The starting design was a 77-residue minibinder that lay with its second strand paired along a strand of the target and its helices on the neighbouring surface. The target was a putative Se/S carrier protein-like domain-containing protein from Eubacteriales. All structures and binding outcomes here were computational predictions, and none was measured.

Target sequence: MPYQETFDILSFRSRQHALHFAQILQDQGIPTQVMSTPKEVAVGCGLSLRFSPYMTGRILPLCRQYNTPVIGCYHVARMGANTIITRIPL

Starting design: HSSGKRKVTIVLTFREEDNLSEEGIRRRFIALIRLQEALRANGYDATIIFLVEDERTARILKKLTPEYLRELEEAAQ

A model of the two together, with the target as the first chain:
Amino acid sequence: MPYQETFDILSFRSRQHALHFAQILQDQGIPTQVMSTPKEVAVGCGLSLRFSPYMTGRILPLCRQYNTPVIGCYHVARMGANTIITRIPL
Amino acid sequence: HSSGKRKVTIVLTFREEDNLSEEGIRRRFIALIRLQEALRANGYDATIIFLVEDERTARILKKLTPEYLRELEEAAQ
């Protein structure tokens, strides 16, 4: 069975950092969605940016360029009731 | 509530330093799938999240998932 849904997330320690970086990405025309950080990934903050895996190669250099503090970047693949969350090296 | 099931989320972390063989990864995967099956047989809405730190482990798990989910569903019928 193929995976039903795949996406990447960039998780933030603070809401302010998440919303600020979301604005940077929006100004660059890069589509993202703000979402709650999955509890399995990190406790605290509660905000992550969700985006297409095709965009990760554009997003991570921007994150480094703006020196945005992040918890981590993850690839999420869902199949039925099960999920694989893979850490992507920053 | 008679219409609702209790939810259980099973989390297994594969750390990079675990340095598991493919067979080691398969054994952990199968153990969790069988636990999920047992919980469902006992009325739980059981889901699994694999937290994976390295790409090799992720590739192995992605290959295993569709094969075993179908087989375990058939065995549970």

Binder residues Ile48, Phe50 and Val52 formed backbone hydrogen bonds with target Thr83, Ile85 and Arg87. Binder Gln36 hydrogen-bonded to target Asn82, and binder Glu16 formed a salt bridge with target Arg87. The binder's second helix rested against target Met1, Tyr3, Met79 and Thr86. Each mutant was made from, and compared with, the best design so far, called the reference.

## Mutant 1

T9Y/Q36H/A58N ranked far worse than the starting design. No reliable complex was predicted. In the reference, binder Thr9 grazed target Glu40, Gln36 bonded to target Asn82, and Ala58 sat against target Thr86. Crowding by the larger residues at 9 and 58, or a disturbed hydrogen bond, could have been responsible.

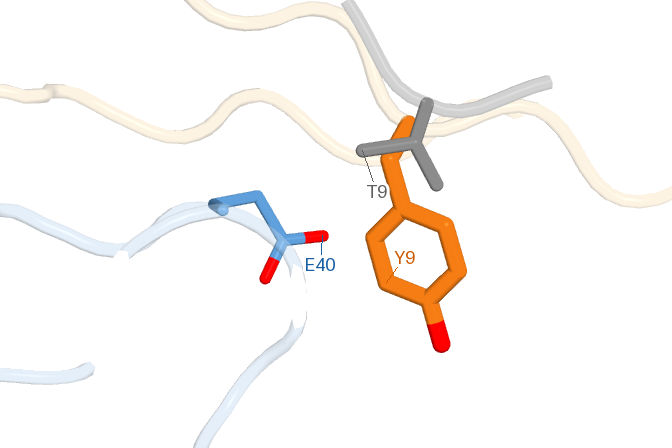
T9Y overlaid on the reference pose, with the old side chain gray, the new one orange and target Glu40 blue. Throughout, dashed lines are the polar contacts of just the one model drawn; the text follows the consensus of the predictions, so the two can differ.

## Mutant 2

E16Q/I33V/L51E also ranked far worse, and its placement was uncertain. The substitutions removed the charge paired with target Arg87, shortened a side chain near target Asn82, and put a carboxylate where leucine had met target Glu40 and Ile85. Repulsion from Glu40 was one plausible cause.

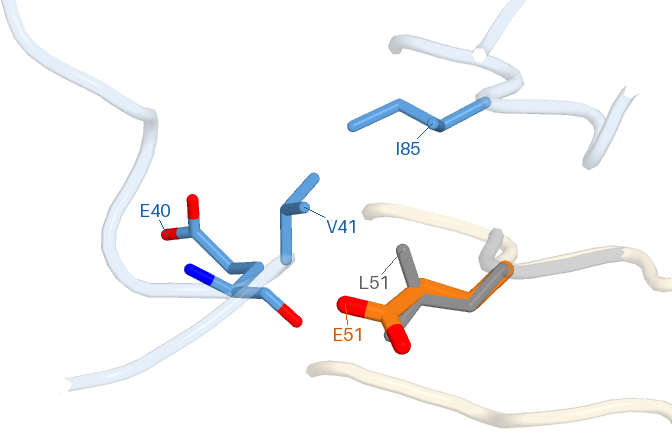
L51E overlaid on the reference pose beside target Glu40, Val41 and Ile85.

## Mutant 3

With I33Y/E53K, the ranking was much worse. Binder Ile33 and Glu53 had only brushed target Asn82 and Arg87, respectively, yet the mutant could not be placed with confidence. Lysine may have been repelled by the arginine, or tyrosine may have been too bulky for its site on the first helix.

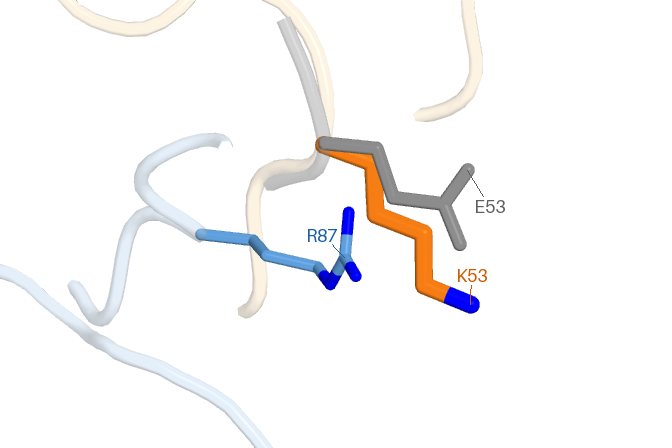
E53K near target Arg87.

## Mutant 4

E53K/L69K ranked far below the reference. Neither lysine kept a stable target contact, whereas binder Glu53 had skimmed target Arg87, and Leu69 target Met79 and Asn82. The salt bridge from binder Glu16 also disappeared. A positive charge near Arg87 was again suspect, although E53K was never tested alone.

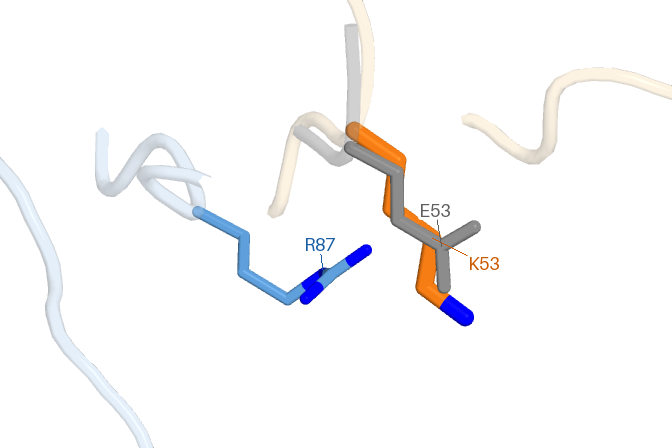
E53K in this mutant, shown with target Arg87.

## Mutant 5

The pair T47L/F50W ranked far worse. Binder Leu47 still contacted target Ala81, and Trp50 kept both the strand pairing and the contact with target Ile84. However, binder Gln36 and Ile48 gained hydrogen bonds to the Ala81 backbone, Ile48 lost its bond to target Asn82, and Glu16 lost its salt bridge. The larger side chains may have shifted how the strand was seated.

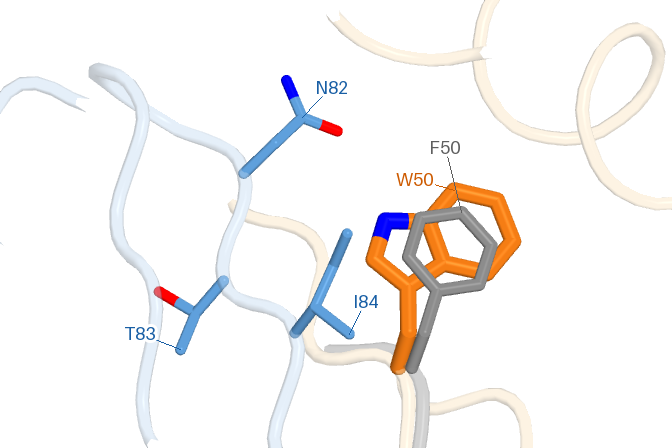
F50W with target Asn82, Thr83 and Ile84.

## Mutant 6

A46P/V52F/E73A ranked much worse and gave no dependable binding mode. Binder Ala46 had lain marginally against target Ala81, while Glu73 had no persistent contact. Proline, which lacks a backbone NH, may have distorted the pairing strand, and phenylalanine may not have fitted where binder Val52 met target Thr86.

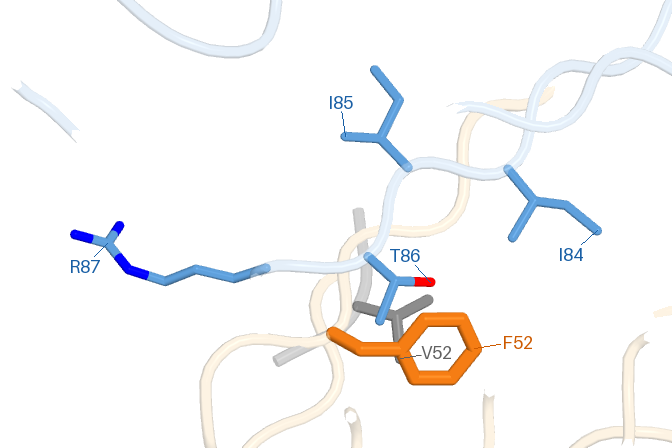
V52F with target Ile84, Ile85, Thr86 and Arg87.

## Mutant 7

A far worse ranking followed L51G/K62F, for which the modelled complex was unreliable. Glycine removed the side chain that had covered target Glu40 and Ile85, and it generally destabilizes strands. Phenylalanine replaced the flexible, charged lysine beside target Tyr3 with a rigid ring. Either change could have cost the fit.

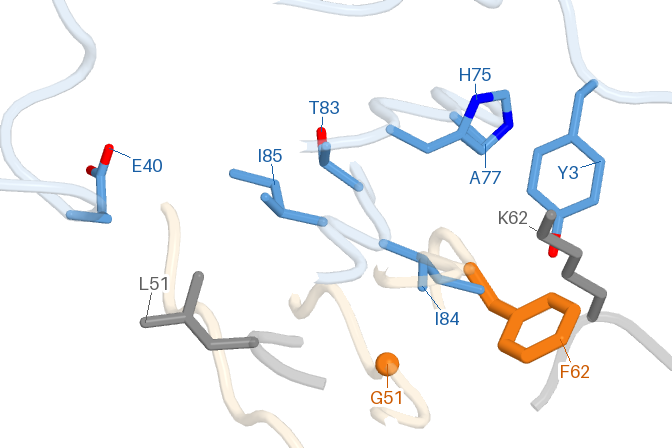
K62F and L51G overlaid on the reference pose, with target residues including Tyr3, Glu40, Ile84 and Ile85.

## Mutant 8

F50Y/D54Q/K62I ranked far worse, with no well-defined position on the target. Binder Phe50 had rested on target Ile84, Asp54 had grazed target Thr86, and Lys62 had met target Tyr3. Burying a tyrosine hydroxyl or placing a β-branched residue in the helix may have been unfavorable.

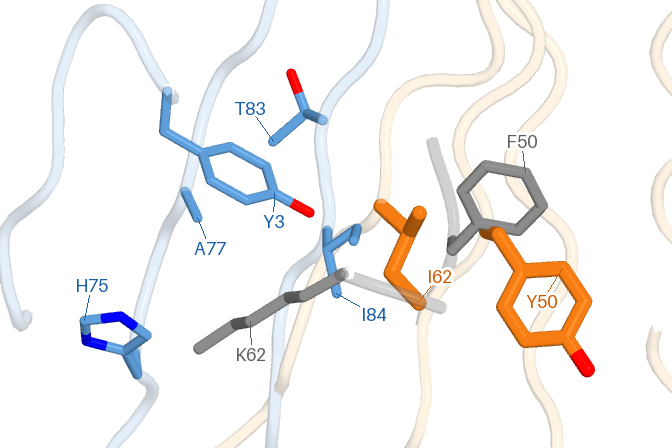
K62I and F50Y overlaid on the reference pose near target Tyr3, His75, Ala77, Thr83 and Ile84.

## Mutant 9

Combining I48Y and K62I likewise gave a far worse ranking. Binder Ile48 had lain against target Asn82 while bonding through its backbone to Asn82 and Thr83. The mutant's pose was too uncertain to show whether the ring at this position or the loss of lysine beside target Tyr3 mattered more.

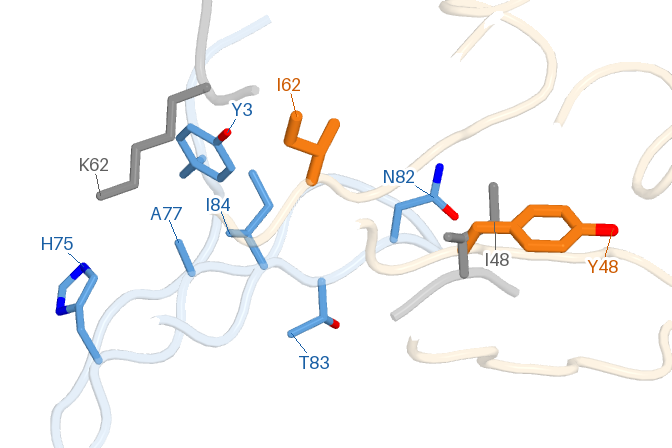
K62I and I48Y overlaid on the reference pose, with target residues including Tyr3, Asn82 and Thr83.

## Mutant 10

I48Y/L51W ranked far worse. Binder Tyr48 preserved the isoleucine's contacts, and Trp51 kept target Ile85 while exchanging Glu40 for Val41 and Tyr74. Binder Phe50 reached target Asn82, and the Glu16 salt bridge was lost. These contacts did not clearly explain so large a decline.

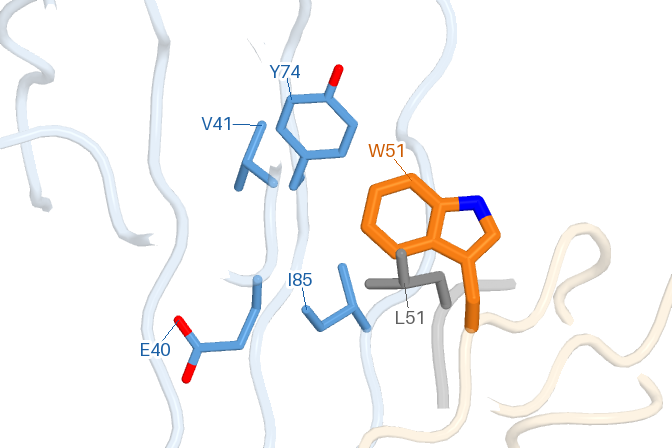
L51W with target Glu40, Val41, Tyr74 and Ile85.

## Mutant 11

L51I/P66A ranked better and became the reference. Binder Ile51 retained target Ile85 but not Glu40, and Ala66 only brushed target Met79, where proline had contacted both Met1 and Met79. Elsewhere on the second helix, Lys62 gained target Met79 and Leu69 gained target Gly80.

Isoleucine suits strands and alanine suits helices, so either may have helped the binder settle. The Glu16 salt bridge was lost here too, suggesting that its loss alone did not explain the earlier declines.

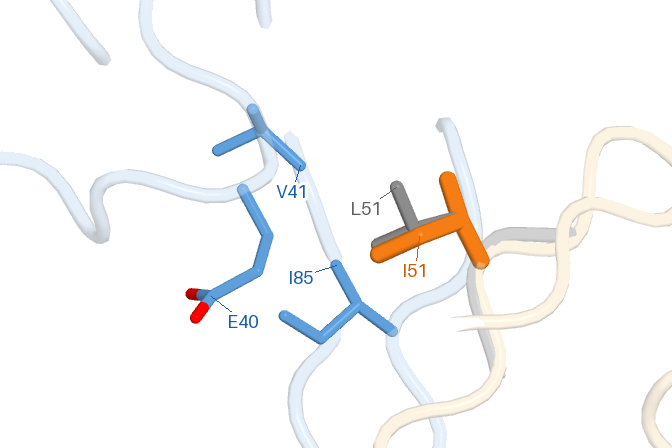
L51I with target Glu40, Val41 and Ile85.

## Mutant 12

A31G/A58G/K62R ranked better than mutant 11, and all three substitutions were carried forward. Binder Lys62 had contacted target Met79 and Ile84; arginine kept both, extended to His75 and Ala77, and hydrogen-bonded to Thr86. Binder Gly58 only skimmed target Ile84 and Thr86, easing off the latter, while position 31 stayed out of contact. Binder Leu61 gained target Ile84, and Ile49 lost target Ile85.

The broad, hydrogen-bonding guanidinium group offered the likeliest explanation, perhaps using room left by glycine, but no mutant isolated its contribution.

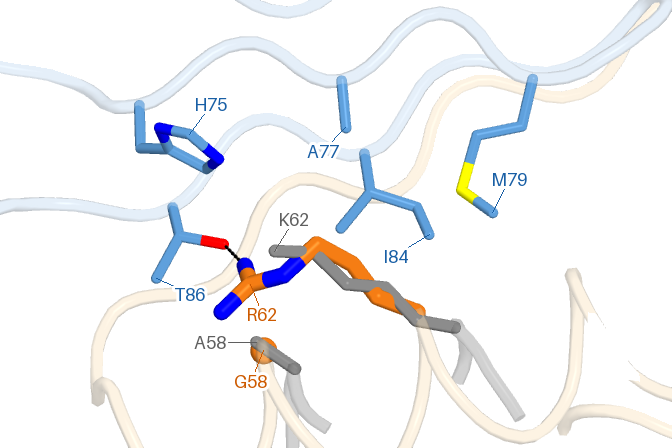
K62R and A58G with target His75, Ala77, Met79, Ile84 and Thr86.

## Mutant 13

Against the new reference, L61I/E73T ranked far worse and could not be reliably positioned. Binder Leu61 had contacted target Ile84, and Glu73 target Met1. Both replacements were β-branched, which may have strained the second helix or altered its fit over Ile84.

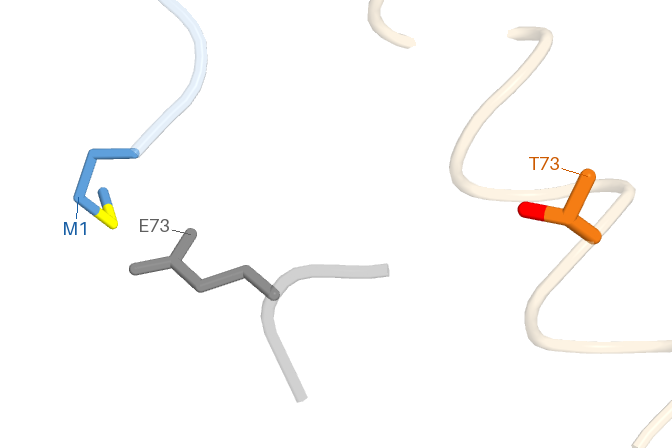
E73T overlaid on the reference pose beside target Met1.

## Mutant 14

E53A/E73Q left the ranking essentially unchanged and was not retained. Binder Ala53 grazed target Arg87 as glutamate had, Gln73 lost the contact with target Met1, and Ile49 regained target Ile85. Neither acidic side chain appeared necessary, so any harm from the earlier E53K more probably came from adding lysine than from removing glutamate.

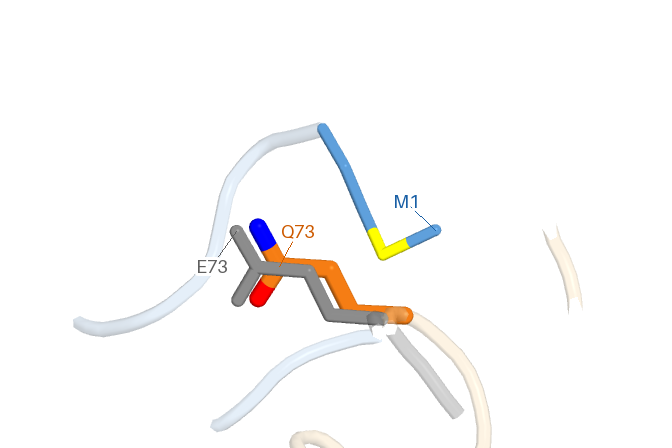
E73Q with target Met1.

## Mutant 15

T47G/E55Y/E73V ranked much worse, and no trustworthy complex emerged. In the reference, binder Thr47 met target Ala81, Glu55 lightly touched target Thr86, and Glu73 lay against target Met1. Glycine in the strand and valine in the helix could each have loosened the fold, while the tyrosine's effect remained unclear.

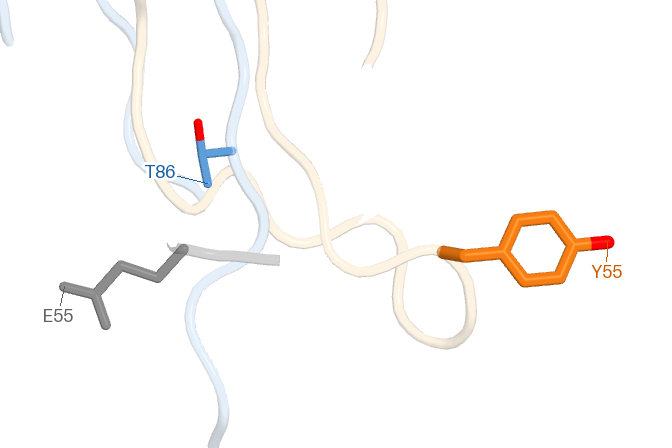
E55Y overlaid on the reference pose near target Thr86.

## Mutant 16

The ranking was far worse for D54E/R62L/A66Y, whose placement was unresolved. Leucine could reproduce neither the reach of binder Arg62 nor its hydrogen bond to target Thr86. However, tyrosine also added bulk near target Met79, and glutamate lengthened a side chain near Thr86, so the decline could not be assigned to position 62 alone.

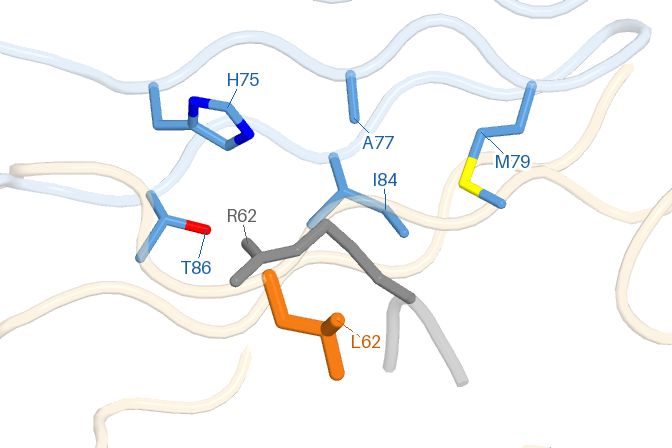
R62L overlaid on the reference pose among target His75, Ala77, Met79, Ile84 and Thr86.

## Mutant 17

K5L/L12S/V52A ranked about level with the reference, which was kept. Binder positions 5 and 12 had no lasting target contact before or after. Ala52 preserved valine's backbone bonds to target Ile85 and Arg87 and its contact with Thr86, suggesting that a small side chain sufficed. Binder Ile49 took over from Ile51 against target Ile85, and Thr65 gained target Ile84.

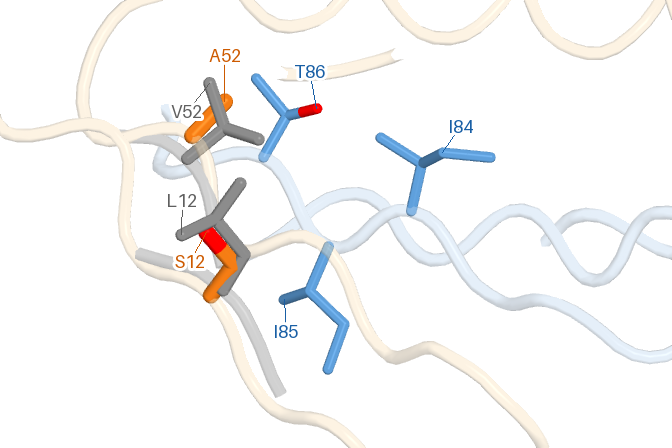
V52A and L12S, shown with target Ile84, Ile85 and Thr86.

## Mutant 18

Q36I/R40E/I48M ranked far worse and yielded no convincing pose. Isoleucine could not supply the side-chain hydrogen bond from binder Gln36 to target Asn82, and methionine replaced the branched residue lying against that same asparagine. R40E reversed a charge near target Ala81. Disruption around this turn of the target was a reasonable inference.

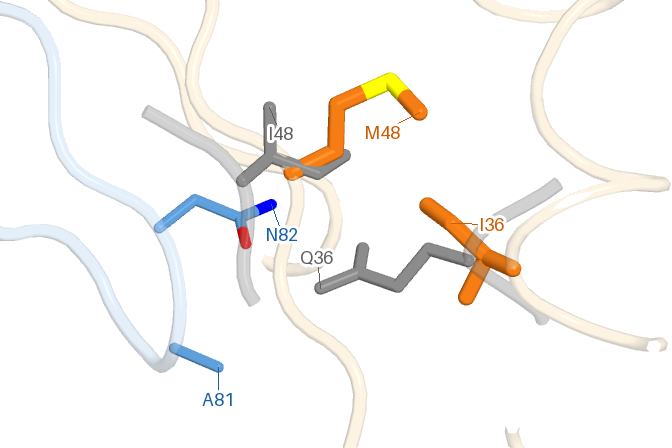
I48M and Q36I overlaid on the reference pose beside target Ala81 and Asn82.

## Mutant 19

I48Q/I51R/E55T ranked much worse, leaving the bound arrangement in doubt. In the reference, binder Ile48 contacted target Asn82, Ile51 lay against target Glu40, Val41 and Ile85, and Glu55 brushed target Thr86. Losing compact hydrophobic residues from the strand may have outweighed any attraction between arginine and Glu40.

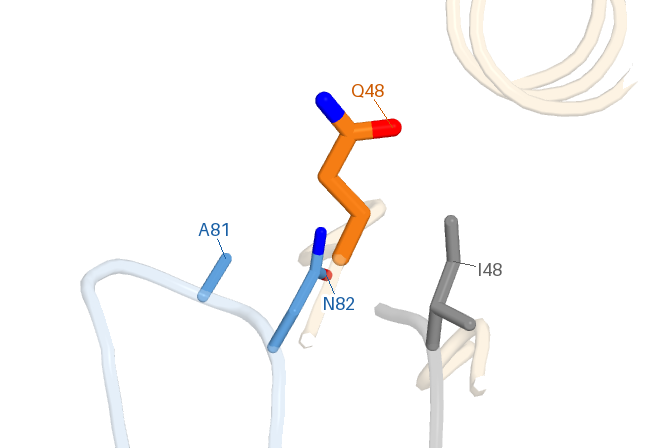
I48Q overlaid on the reference pose beside target Ala81 and Asn82.

## The resulting design

The best design was mutant 12, which carried A31G/L51I/A58G/K62R/P66A. It ranked far better than the start, and its interface was predicted with confidence.

Final sequence: HSSGKRKVTIVLTFREEDNLSEEGIRRRFIGLIRLQEALRANGYDATIIFIVEDERTGRILRKLTAEYLRELEEAAQ

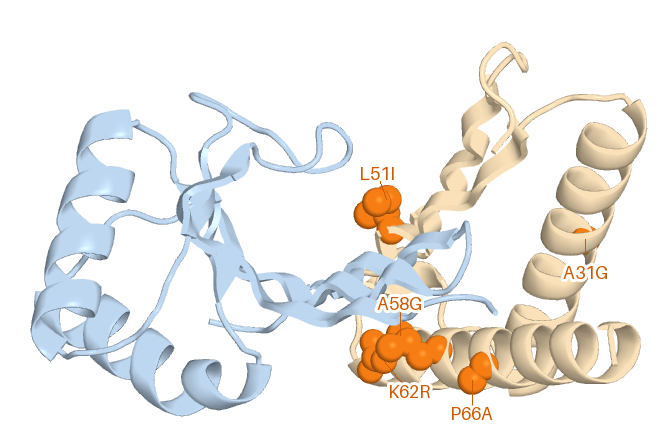
The whole final complex, with the target pale blue, the binder pale orange and side chains differing from the start as orange spheres.

## What the predictions favored

The predictions favored a binder strand paired through the backbones of positions 48, 50 and 52 with target Thr83, Ile85 and Arg87. Its preferred side chains were hydrophobic: isoleucine at 48 and 51, phenylalanine at 50 over target Ile84, and valine or alanine at 52. Threonine at binder 47 and a hydrogen-bonding glutamine at 36 met target Ala81 and Asn82.

On the binder's second helix, the favored combination placed leucine at 61 against target Ile84 and arginine at 62 across target His75, Ala77, Met79 and Ile84, bonded to Thr86. Small residues occupied binder 58 and 66, while Thr65 and Leu69 covered target Met79. The binder's Glu16 salt bridge and its acids at 53 and 73 appeared dispensable.

Because substitutions were always combined, the features to avoid were inferred from the groups that ranked worse. These were larger aromatics, glycine, proline or charged residues in the pairing strand, lysine near target Arg87, hydrophobic replacements at binder 62, and new β-branched residues in the second helix.